Residue replacements in a nanobody against an Arabidopsis DRBM domain

The target is the DRBM domain of Arabidopsis thaliana double-stranded RNA-binding protein 2: VYKNLLQEIAQRVGAPLPRYTTFRSGLGHQPVFTGTVELAGITFTGDPAKNKKQAEKNAAMAAWSSLKQ

The binder is a nanobody that starts as: QVQLVESGGGLVQAGGSLRLSCAASGNLSNALIVGWYRQTPGSQRELVATILYINGRAAGNTNYVDSVKGRFTISGDNAKNTVYLQMSSLKPEDTAVYYCNLQQPSLSRPRLDEYWGQGTQVTVSS

In silico complex, binder last:
């Protein structure tokens, strides 16, 4: 849901599609992922997660929360 | 919740200029995307220009339909809660009803709420 919203926003303002990056940390058998998303030149960081997919979802949620204020 | 009032339309000769204004009532601190669209009879509304707002301020990220690039400029005046469309080098093809559109994050759902103005007529004569 949130990833789709960010994509819609980018399309409407002629910006590139949102770009996600994940950073891995923690122990090898219990990694922790933190994601970021760049929308229209602004970067948002999500809460840590157990895998990359959730880290990206968390980043999108953080972006939406910030845009909502 | 949000009312949009367009102004500045009218009759102008080809090659001339007009500035359209879109004044918003209510709380614009939540605006995210503001844009101008235009429509001629028998056609769908067409995007003209959009501008991104961040924290209630125009952020400078703009998008234009190719046919108006270099001639039209969208901008905002945060103090007046107003968005403008400066139109220059006008052509008869620019004749249309111009509509202001505002999108903001919904307070209750992860969605964008959308608001339209009533439209203002722009007529470009040769």
């Amino acid at each position: 849901v949130y990833k789709n919203l960010l994509q819609e926003i980018a399309q409407r303002v002629g910006a590139p599609l949102p770009r996600y990056t994940t950073f891995r940390s923690g122990l090898g058998h219990q990694p922790v992922f933190t994601g970021t998303v760049e929308l229209a030149g602004i970067t948002f960081t999500g809460d840590p997660a157990k895998n990359k997919k959730q880290a990206e979802k968390n980043a999108a949620m953080a972006a939406w929360s910030s845009l909502k204020q | 919740q949000v009312q949009l009032v367009e102004s500045g339309g009218g009759l102008v000769q080809a090659g001339g200029s007009l500035r359209l204004s879109c004044a918003a009532s209510g709380n614009l601190s939540n605006a995210l995307i503001v844009g101008w669209y235009r429509q001629t009879p028998g056609s769908q509304r067409e995007l003209v220009a959009t501008i991104l707002y961040i924290n209630g301020r125009a952020a400078g990220n703009t998008n234009y339909v190719d046919s108006v690039k270099g001639r039209f400029t969208i901008s905002g005046d945060n103090a007046k809660n107003t968005v403008y469309l400066q139109m220059s080098s006008l052509k008869p093809e620019d004749t249309a009803v111009y509509y202001c559109n505002l999108q903001q994050p919904s307070l209750s759902r992860p969605r964008l709420d959308e608001y339209w103005g009533q439209g203002t007529q722009v007529t470009v004569s040769s």

The site lies mainly on two target helices, one carrying Tyr2, Leu5, Glu8, Ile9, Arg12 and Val13, the other Trp64, Ser66, Leu67 and Lys68. Strand residue Ile42 and several loop residues, including Val1 and Gln69, border them. Numbering is sequential along each chain and follows no antibody scheme.

All structures, and all judgments of whether binding rises or falls, are computed rather than measured. Each candidate is made from and compared with the baseline, the best design so far.

Is the A58P+Q103D candidate predicted to be the better binder? No, it is predicted worse. In CDR3, Gln103 hydrogen-bonds to and rests against the target's Arg12, whereas Asp103 forms a salt bridge with it. CDR2 position 58 has no lasting contact either way. The binder's Asn30 gains contacts, but its Leu32 leaves target Ile9 and Leu67, which may offset the new charge pair.

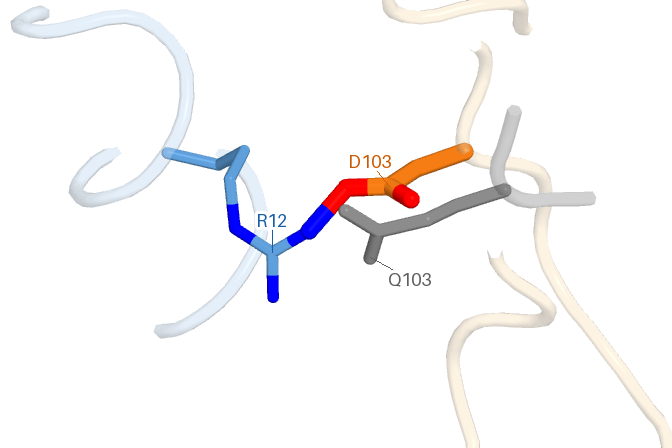
Q103D beside target Arg12, with the old side chain gray, the new one orange and target residues blue. Here and below, any dashes link polar atoms that lie close in one sampled model; the text goes by what most predictions agree on, which may be fewer bonds.

Does P105S bind the target more tightly than the baseline? No, predicted binding is weaker. Pro105 in CDR3 lies against target Trp64 and Lys68, and with serine the complex cannot be modelled reliably. Proline probably supplies both a nonpolar surface and a fixed backbone turn, which serine lacks.

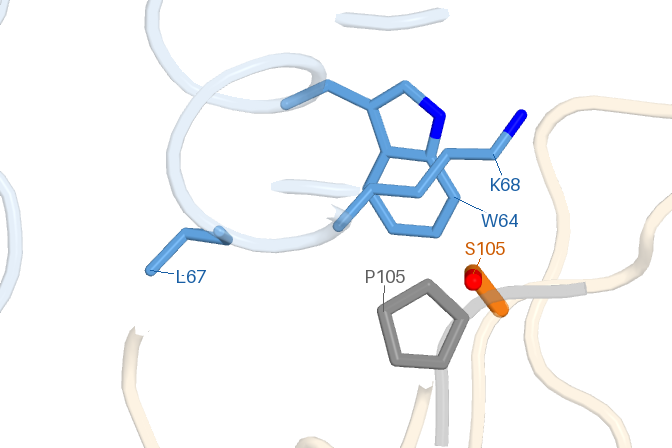
P105S with target Trp64, Leu67 and Lys68.

Is T50W+R111W a stronger binder? No, it is predicted to be far weaker. Thr50 in CDR2 hydrogen-bonds to the backbone of target Arg12, while Arg111 in CDR3 only grazes target Leu5 and Trp64. No dependable pose emerges. Tryptophan may be too bulky at position 50, though either replacement could be responsible.

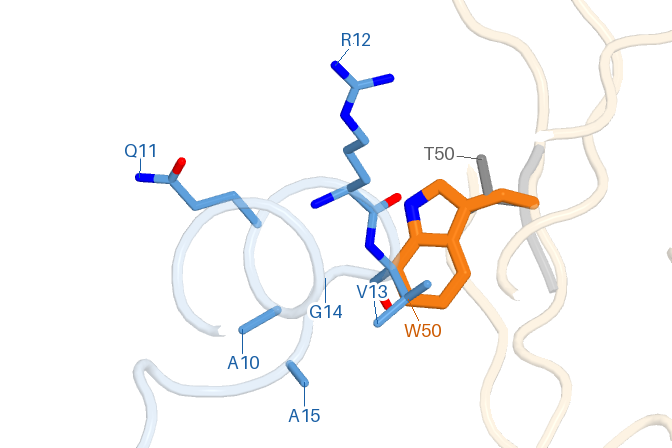
T50W, laid onto the earlier design's pose, with target residues Ala10 to Ala15.

Is L52V+N55R positive, negative or null for affinity? Negative, most likely, by the prediction. Both sit in CDR2, where Leu52 meets target Val13 and Asn55 brushes target Gln69. Valine's shorter reach could loosen the hydrophobic contact, but the candidate's placement is too uncertain to show this.

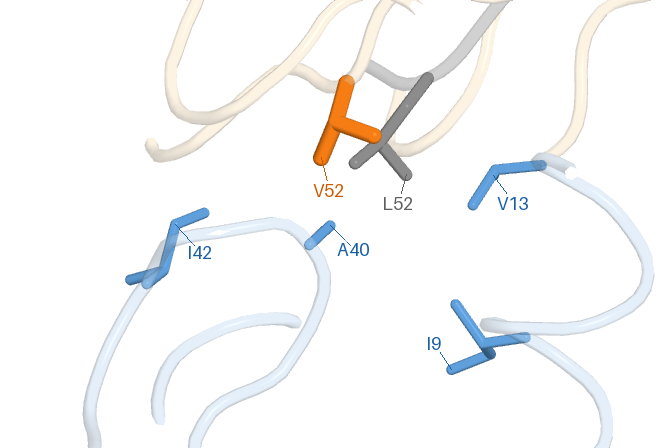
L52V with target Ile9, Val13, Ala40 and Ile42.

What does L32Y+T50P+L52V+Q103R do to binding? It is expected to impair it. The replacements alter CDR1's contact with target Ile9 and Leu67, CDR2's with Arg12 and Val13, and CDR3's with Arg12, and no trustworthy pose results. Proline cannot donate a hydrogen bond as Thr50 does, and Arg103 could repel target Arg12, but the effects cannot be separated.

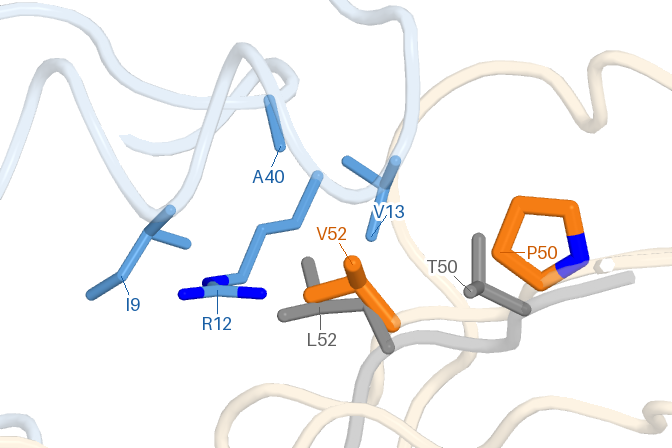
L52V and T50P with target Ile9, Arg12, Val13 and Ala40.

Is P110L predicted to be the better binder? No, it is predicted worse. Pro110 in CDR3 rests on target Val1 and Tyr2, and leucine also reaches Leu5 and Trp64. Meanwhile the binder's Thr50 loses its hydrogen bond, and framework Asn63 leaves target Val13 and Gly14. Extra bulk or lost rigidity at one end of the interface may unsettle the other.

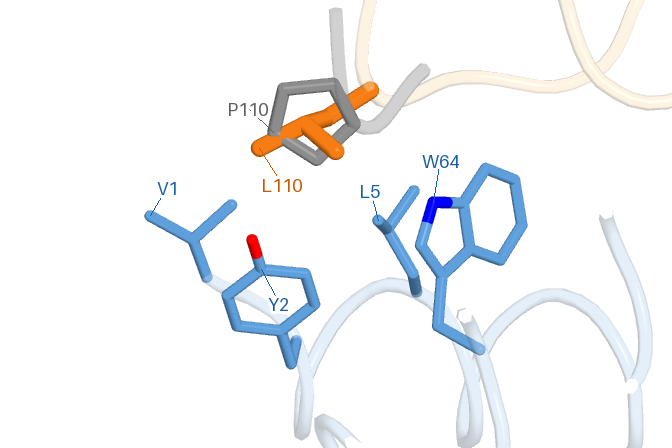
P110L with target Val1, Tyr2, Leu5 and Trp64.

Does L52Y+P110R+R111L+L112R bind more tightly than the baseline? No, modelled binding is much weaker, and the pose is unresolved. Arginines replace the CDR3 residues that cover target Val1, Tyr2 and Trp64, plausibly putting charge where nonpolar contact is needed. Tyr52 may also crowd target Val13.

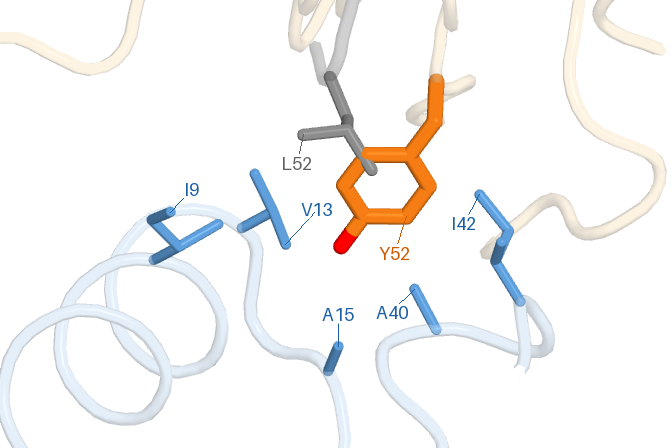
L52Y with target Ile9, Val13, Ala15, Ala40 and Ile42.

Is L32Q+T50S+S106T+L112V a stronger binder? No, it is predicted to be far weaker, with no credible pose. Gln32 makes polar a side chain that lay on target Ile9 and Leu67, and Val112 shortens one that lay on Trp64. Lost hydrophobic contact is a reasonable guess, although the milder replacements at binder positions 50 and 106 may contribute.

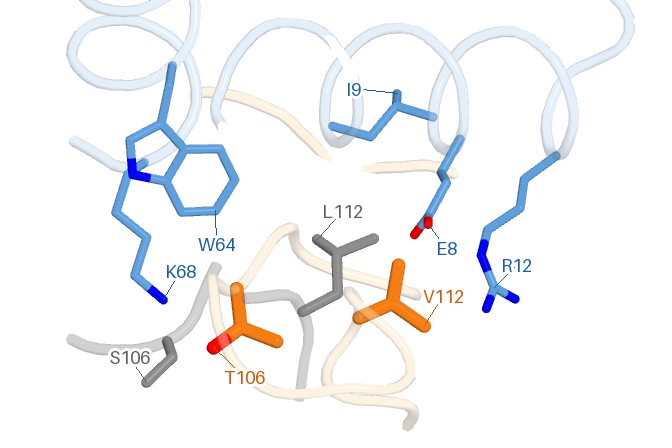
L112V and S106T with target Glu8, Ile9, Arg12, Trp64 and Lys68.

Would S29P+N55H be positive, negative or null for affinity? Most likely positive, as computed. In CDR1, Ser29 only skims target Gln69, whereas Pro29 settles against Lys68. His55 remains marginal, now near target Ser66. The binder's Asn30 gains hydrogen bonds to the backbone of target Ser66 and Leu67, while its Leu32 lets go of Ile9 and Leu67.

Proline may shape CDR1 to fit the end of this helix, though neither replacement is tested alone. Both carry forward into the new baseline.

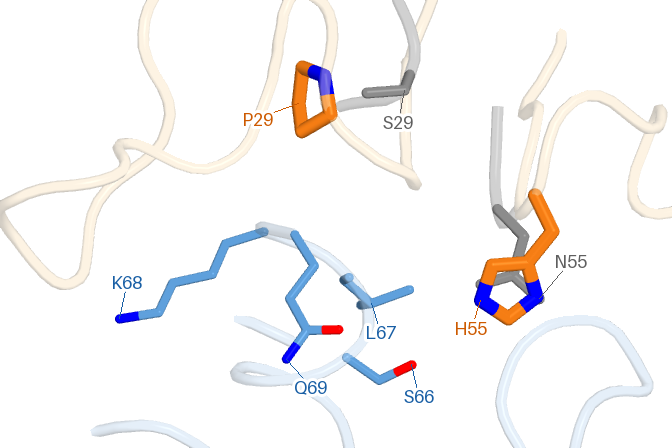
S29P and N55H, with the old binder laid onto the new pose, near target Ser66, Leu67, Lys68 and Gln69.

How does L52I+P110M affect binding? It is predicted to impair it. Ile52 keeps target Val13 but trades Ile9 for Ile42, and Met110 extends to target Leu5 and Trp64, as leucine did. Contacts appear in and near CDR2, but the binder's Pro29 and Asn30 lose their hold on target Ser66, Leu67 and Lys68. That loss may outweigh the gains.

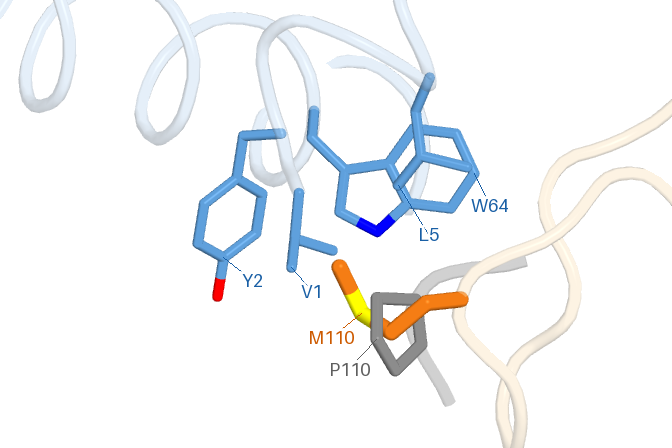
P110M with target Val1, Tyr2, Leu5 and Trp64.

Is Q103E predicted to be the better binder? No, it is predicted far worse. Glutamate looks like a natural partner for target Arg12, yet giving up the neutral Gln103 leaves no reliable pose. The nearby target Glu8 could oppose the added negative charge, but the contacts do not establish a cause.

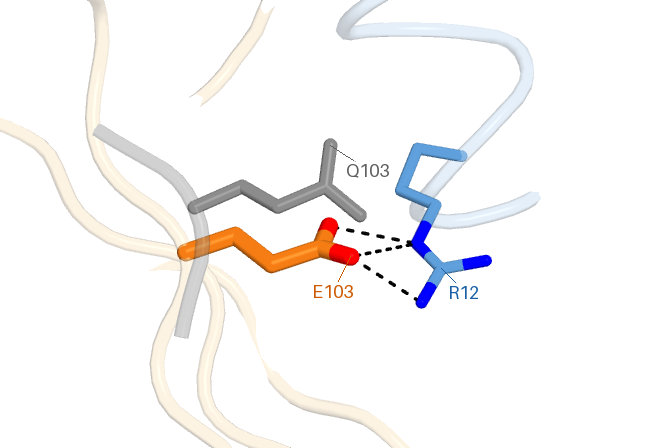
Q103E beside target Arg12.

Does L107P bind more tightly than the baseline? Yes, it is predicted to bind more tightly, and it becomes the baseline. This CDR3 position only brushes target Lys68 before and after, and the binder's Thr50 even loses its hydrogen bond to the target's Arg12 backbone. The contacts do not explain the gain, but proline may steady the loop.

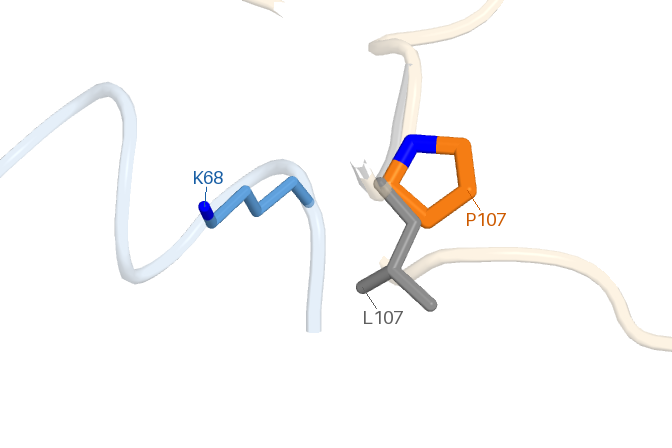
L107P beside target Lys68.

Is A31V+R109F+P110G+R111L a stronger binder? No, it is predicted to be far weaker, and the pose moves. In CDR1, Val31 adds contact with target Trp64 but lacks Ala31's backbone hydrogen bond to Leu67. In CDR3, Gly110 gives up target Val1 and Tyr2, Phe109 finds no stable partner, and Leu111 meets Asn4 and Leu5. The binder's Pro29 and Asn30 also lose contacts, so the new ones apparently fail to compensate for two disturbed loops.

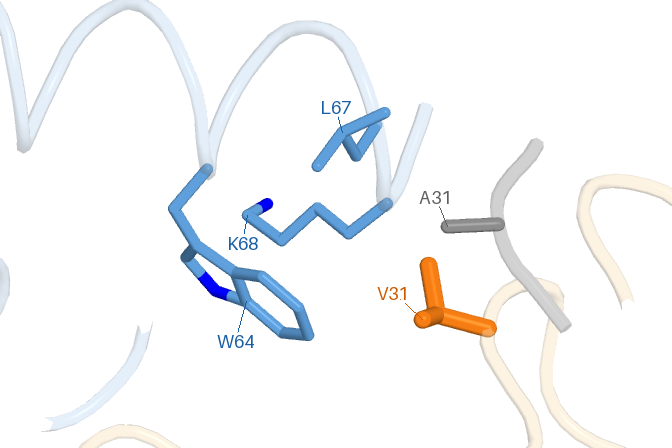
A31V with target Trp64, Leu67 and Lys68.

Is P105K+R111L positive, negative or null for affinity? Most likely strongly negative, by the prediction. Lys105 retains proline's contacts with target Trp64, Leu67 and Lys68, reaches Gln69 and adds hydrogen bonds to the target backbone. Leu111 stays peripheral. However, the binder shifts, and its Asn30 loses its bonds to target Ser66 and Leu67. Together with P105S, this suggests that proline's shape matters more than added polar contacts.

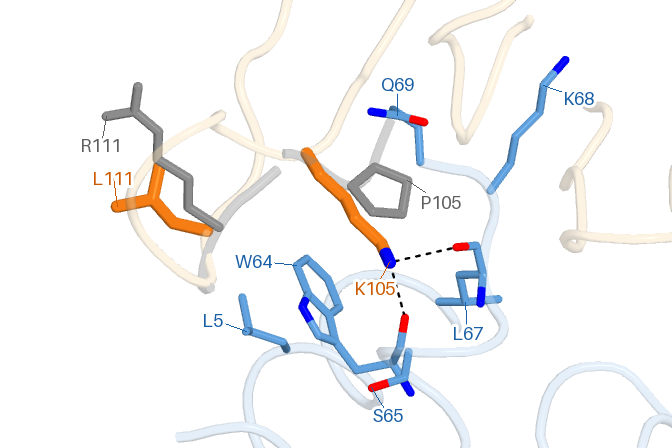
P105K and R111L with target Leu5, Trp64, Ser65, Leu67, Lys68 and Gln69.

What does T50S+I51R+L52I+P110A do to binding? It is expected to impair it. Ser50 bonds to the target's Arg12 backbone, and position 51 still only grazes Val13. But Ile52 loses target Ile9, Ala110 loses Val1, and the binder's Ile33 leaves Arg12. Thinner nonpolar packing is the likely cost.

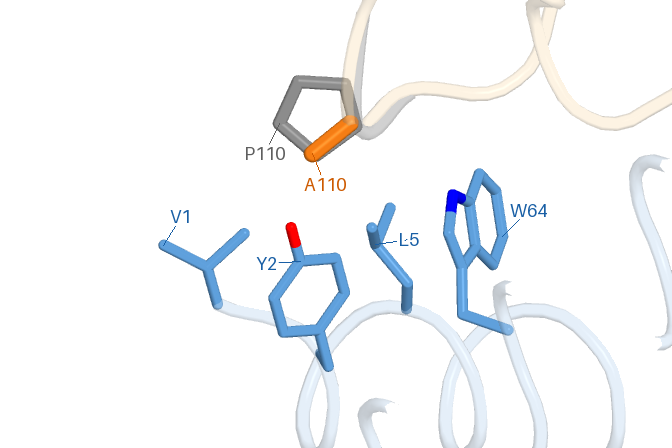
P110A with target Val1, Tyr2, Leu5 and Trp64.

Is L52V+P110H predicted to be the better binder? No, it is predicted far worse. Val52 keeps target Val13 but no longer reaches Ile9. His110 retains target Val1 and Tyr2 and adds a hydrogen bond to Tyr2. These modest changes do not fully explain so large a drop, though losing proline's rigidity may contribute.

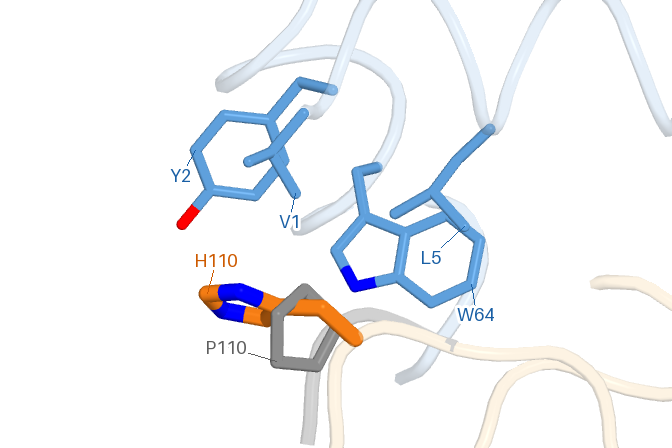
P110H with target Val1, Tyr2, Leu5 and Trp64.

Does N30Y bind more tightly than the baseline? No, predicted binding is weaker. Asn30 hydrogen-bonds to the backbone of target Ser66, Leu67 and Gln69, whereas Tyr30 holds only Gln69. The binder's Thr50 regains its bond to target Arg12, evidently without making up the difference. A small amide seems to suit this helix end better than an aromatic ring.

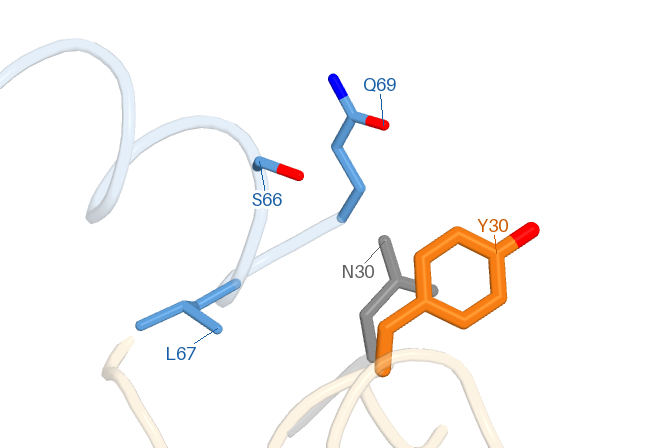
N30Y with target Ser66, Leu67 and Gln69.

Is N30T+R111Y a stronger binder? No, it is predicted to be far weaker. Thr30 keeps the backbone bonds to target Leu67 and Gln69 but, like tyrosine, loses the bond to Ser66. Tyr111 remains at the fringe of target Leu5 and Trp64. The missing Ser66 bond may matter, although every candidate that replaces Arg111 also fares much worse.

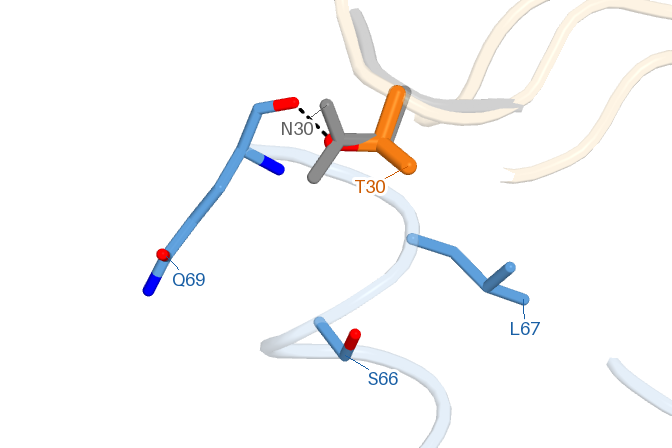
N30T with target Ser66, Leu67 and Gln69.

Would V34R+Y53I+R57Q+Q103E be positive, negative or null for affinity? Most likely positive, as computed, and all four replacements carry forward. Glu103 forms a salt bridge with target Arg12 despite lying near the like-charged Glu8. Position 34 in CDR1 and positions 53 and 57 in CDR2 make no lasting target contact before or after. The binder's Thr50 bonds to the target's Arg12 backbone again, and framework Asn61 meets target Val13 and Ala15.

Q103E alone was far worse on an earlier baseline, so its effect appears to depend on context. Arg34 might balance its charge, or the other replacements, including the inherited Pro107, might help position it. None is isolated as the cause.

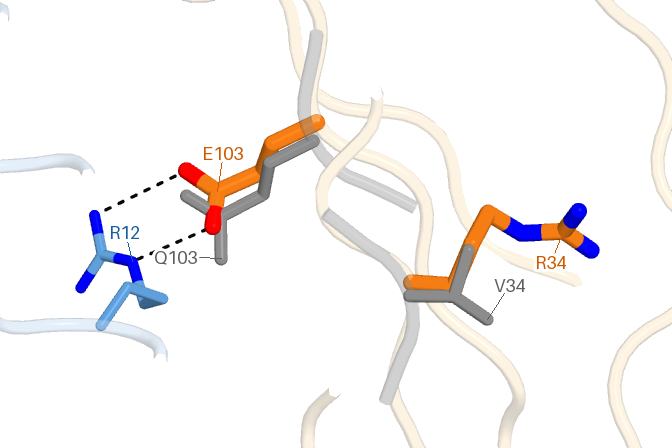
Q103E and V34R with target Arg12.

The best design overall is S29P+V34R+Y53I+N55H+R57Q+Q103E+L107P, which has a confidently modelled interface and is predicted to bind far better than the start: QVQLVESGGGLVQAGGSLRLSCAASGNLPNALIRGWYRQTPGSQRELVATILIIHGQAAGNTNYVDSVKGRFTISGDNAKNTVYLQMSSLKPEDTAVYYCNLEQPSPSRPRLDEYWGQGTQVTVSS

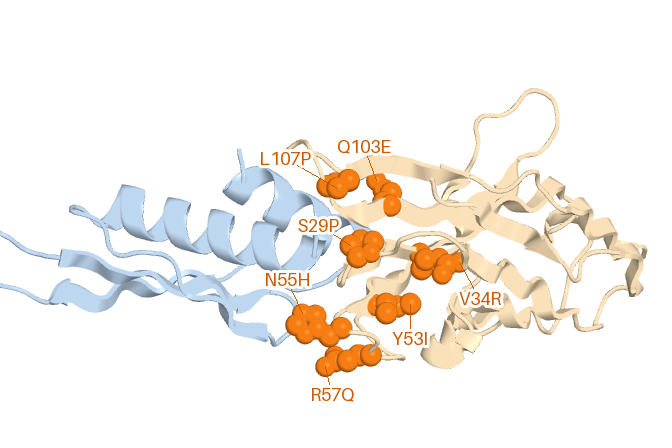
The whole final complex, with the target pale blue, the binder pale orange and side chains that differ from the start as orange spheres.

The predictions favor a binder that grips the end of the target's last helix with CDR1: Pro29 against Lys68, and Asn30 and Ala31 hydrogen-bonded to the backbone around Ser66, Leu67 and Gln69. They also favor aliphatic side chains at binder positions 33, 52 and 54 over target Ile9, Val13 and Ile42, with leucine preferred at 52, though never tested alone. In CDR3 they favor prolines at 105 and 110, on target Trp64 and Tyr2 respectively, another at the peripheral 107, and Leu112 against target Ile9 and Trp64.

Target Arg12 takes a polar partner at binder position 103: glutamine, or glutamate in the final design's context. The predictions argue against adding that charge in isolation, putting a bulky ring at position 30, or giving up Pro105 or Pro110 for additional contacts. Replacing Arg111 also looks risky, although that evidence comes only from combined replacements.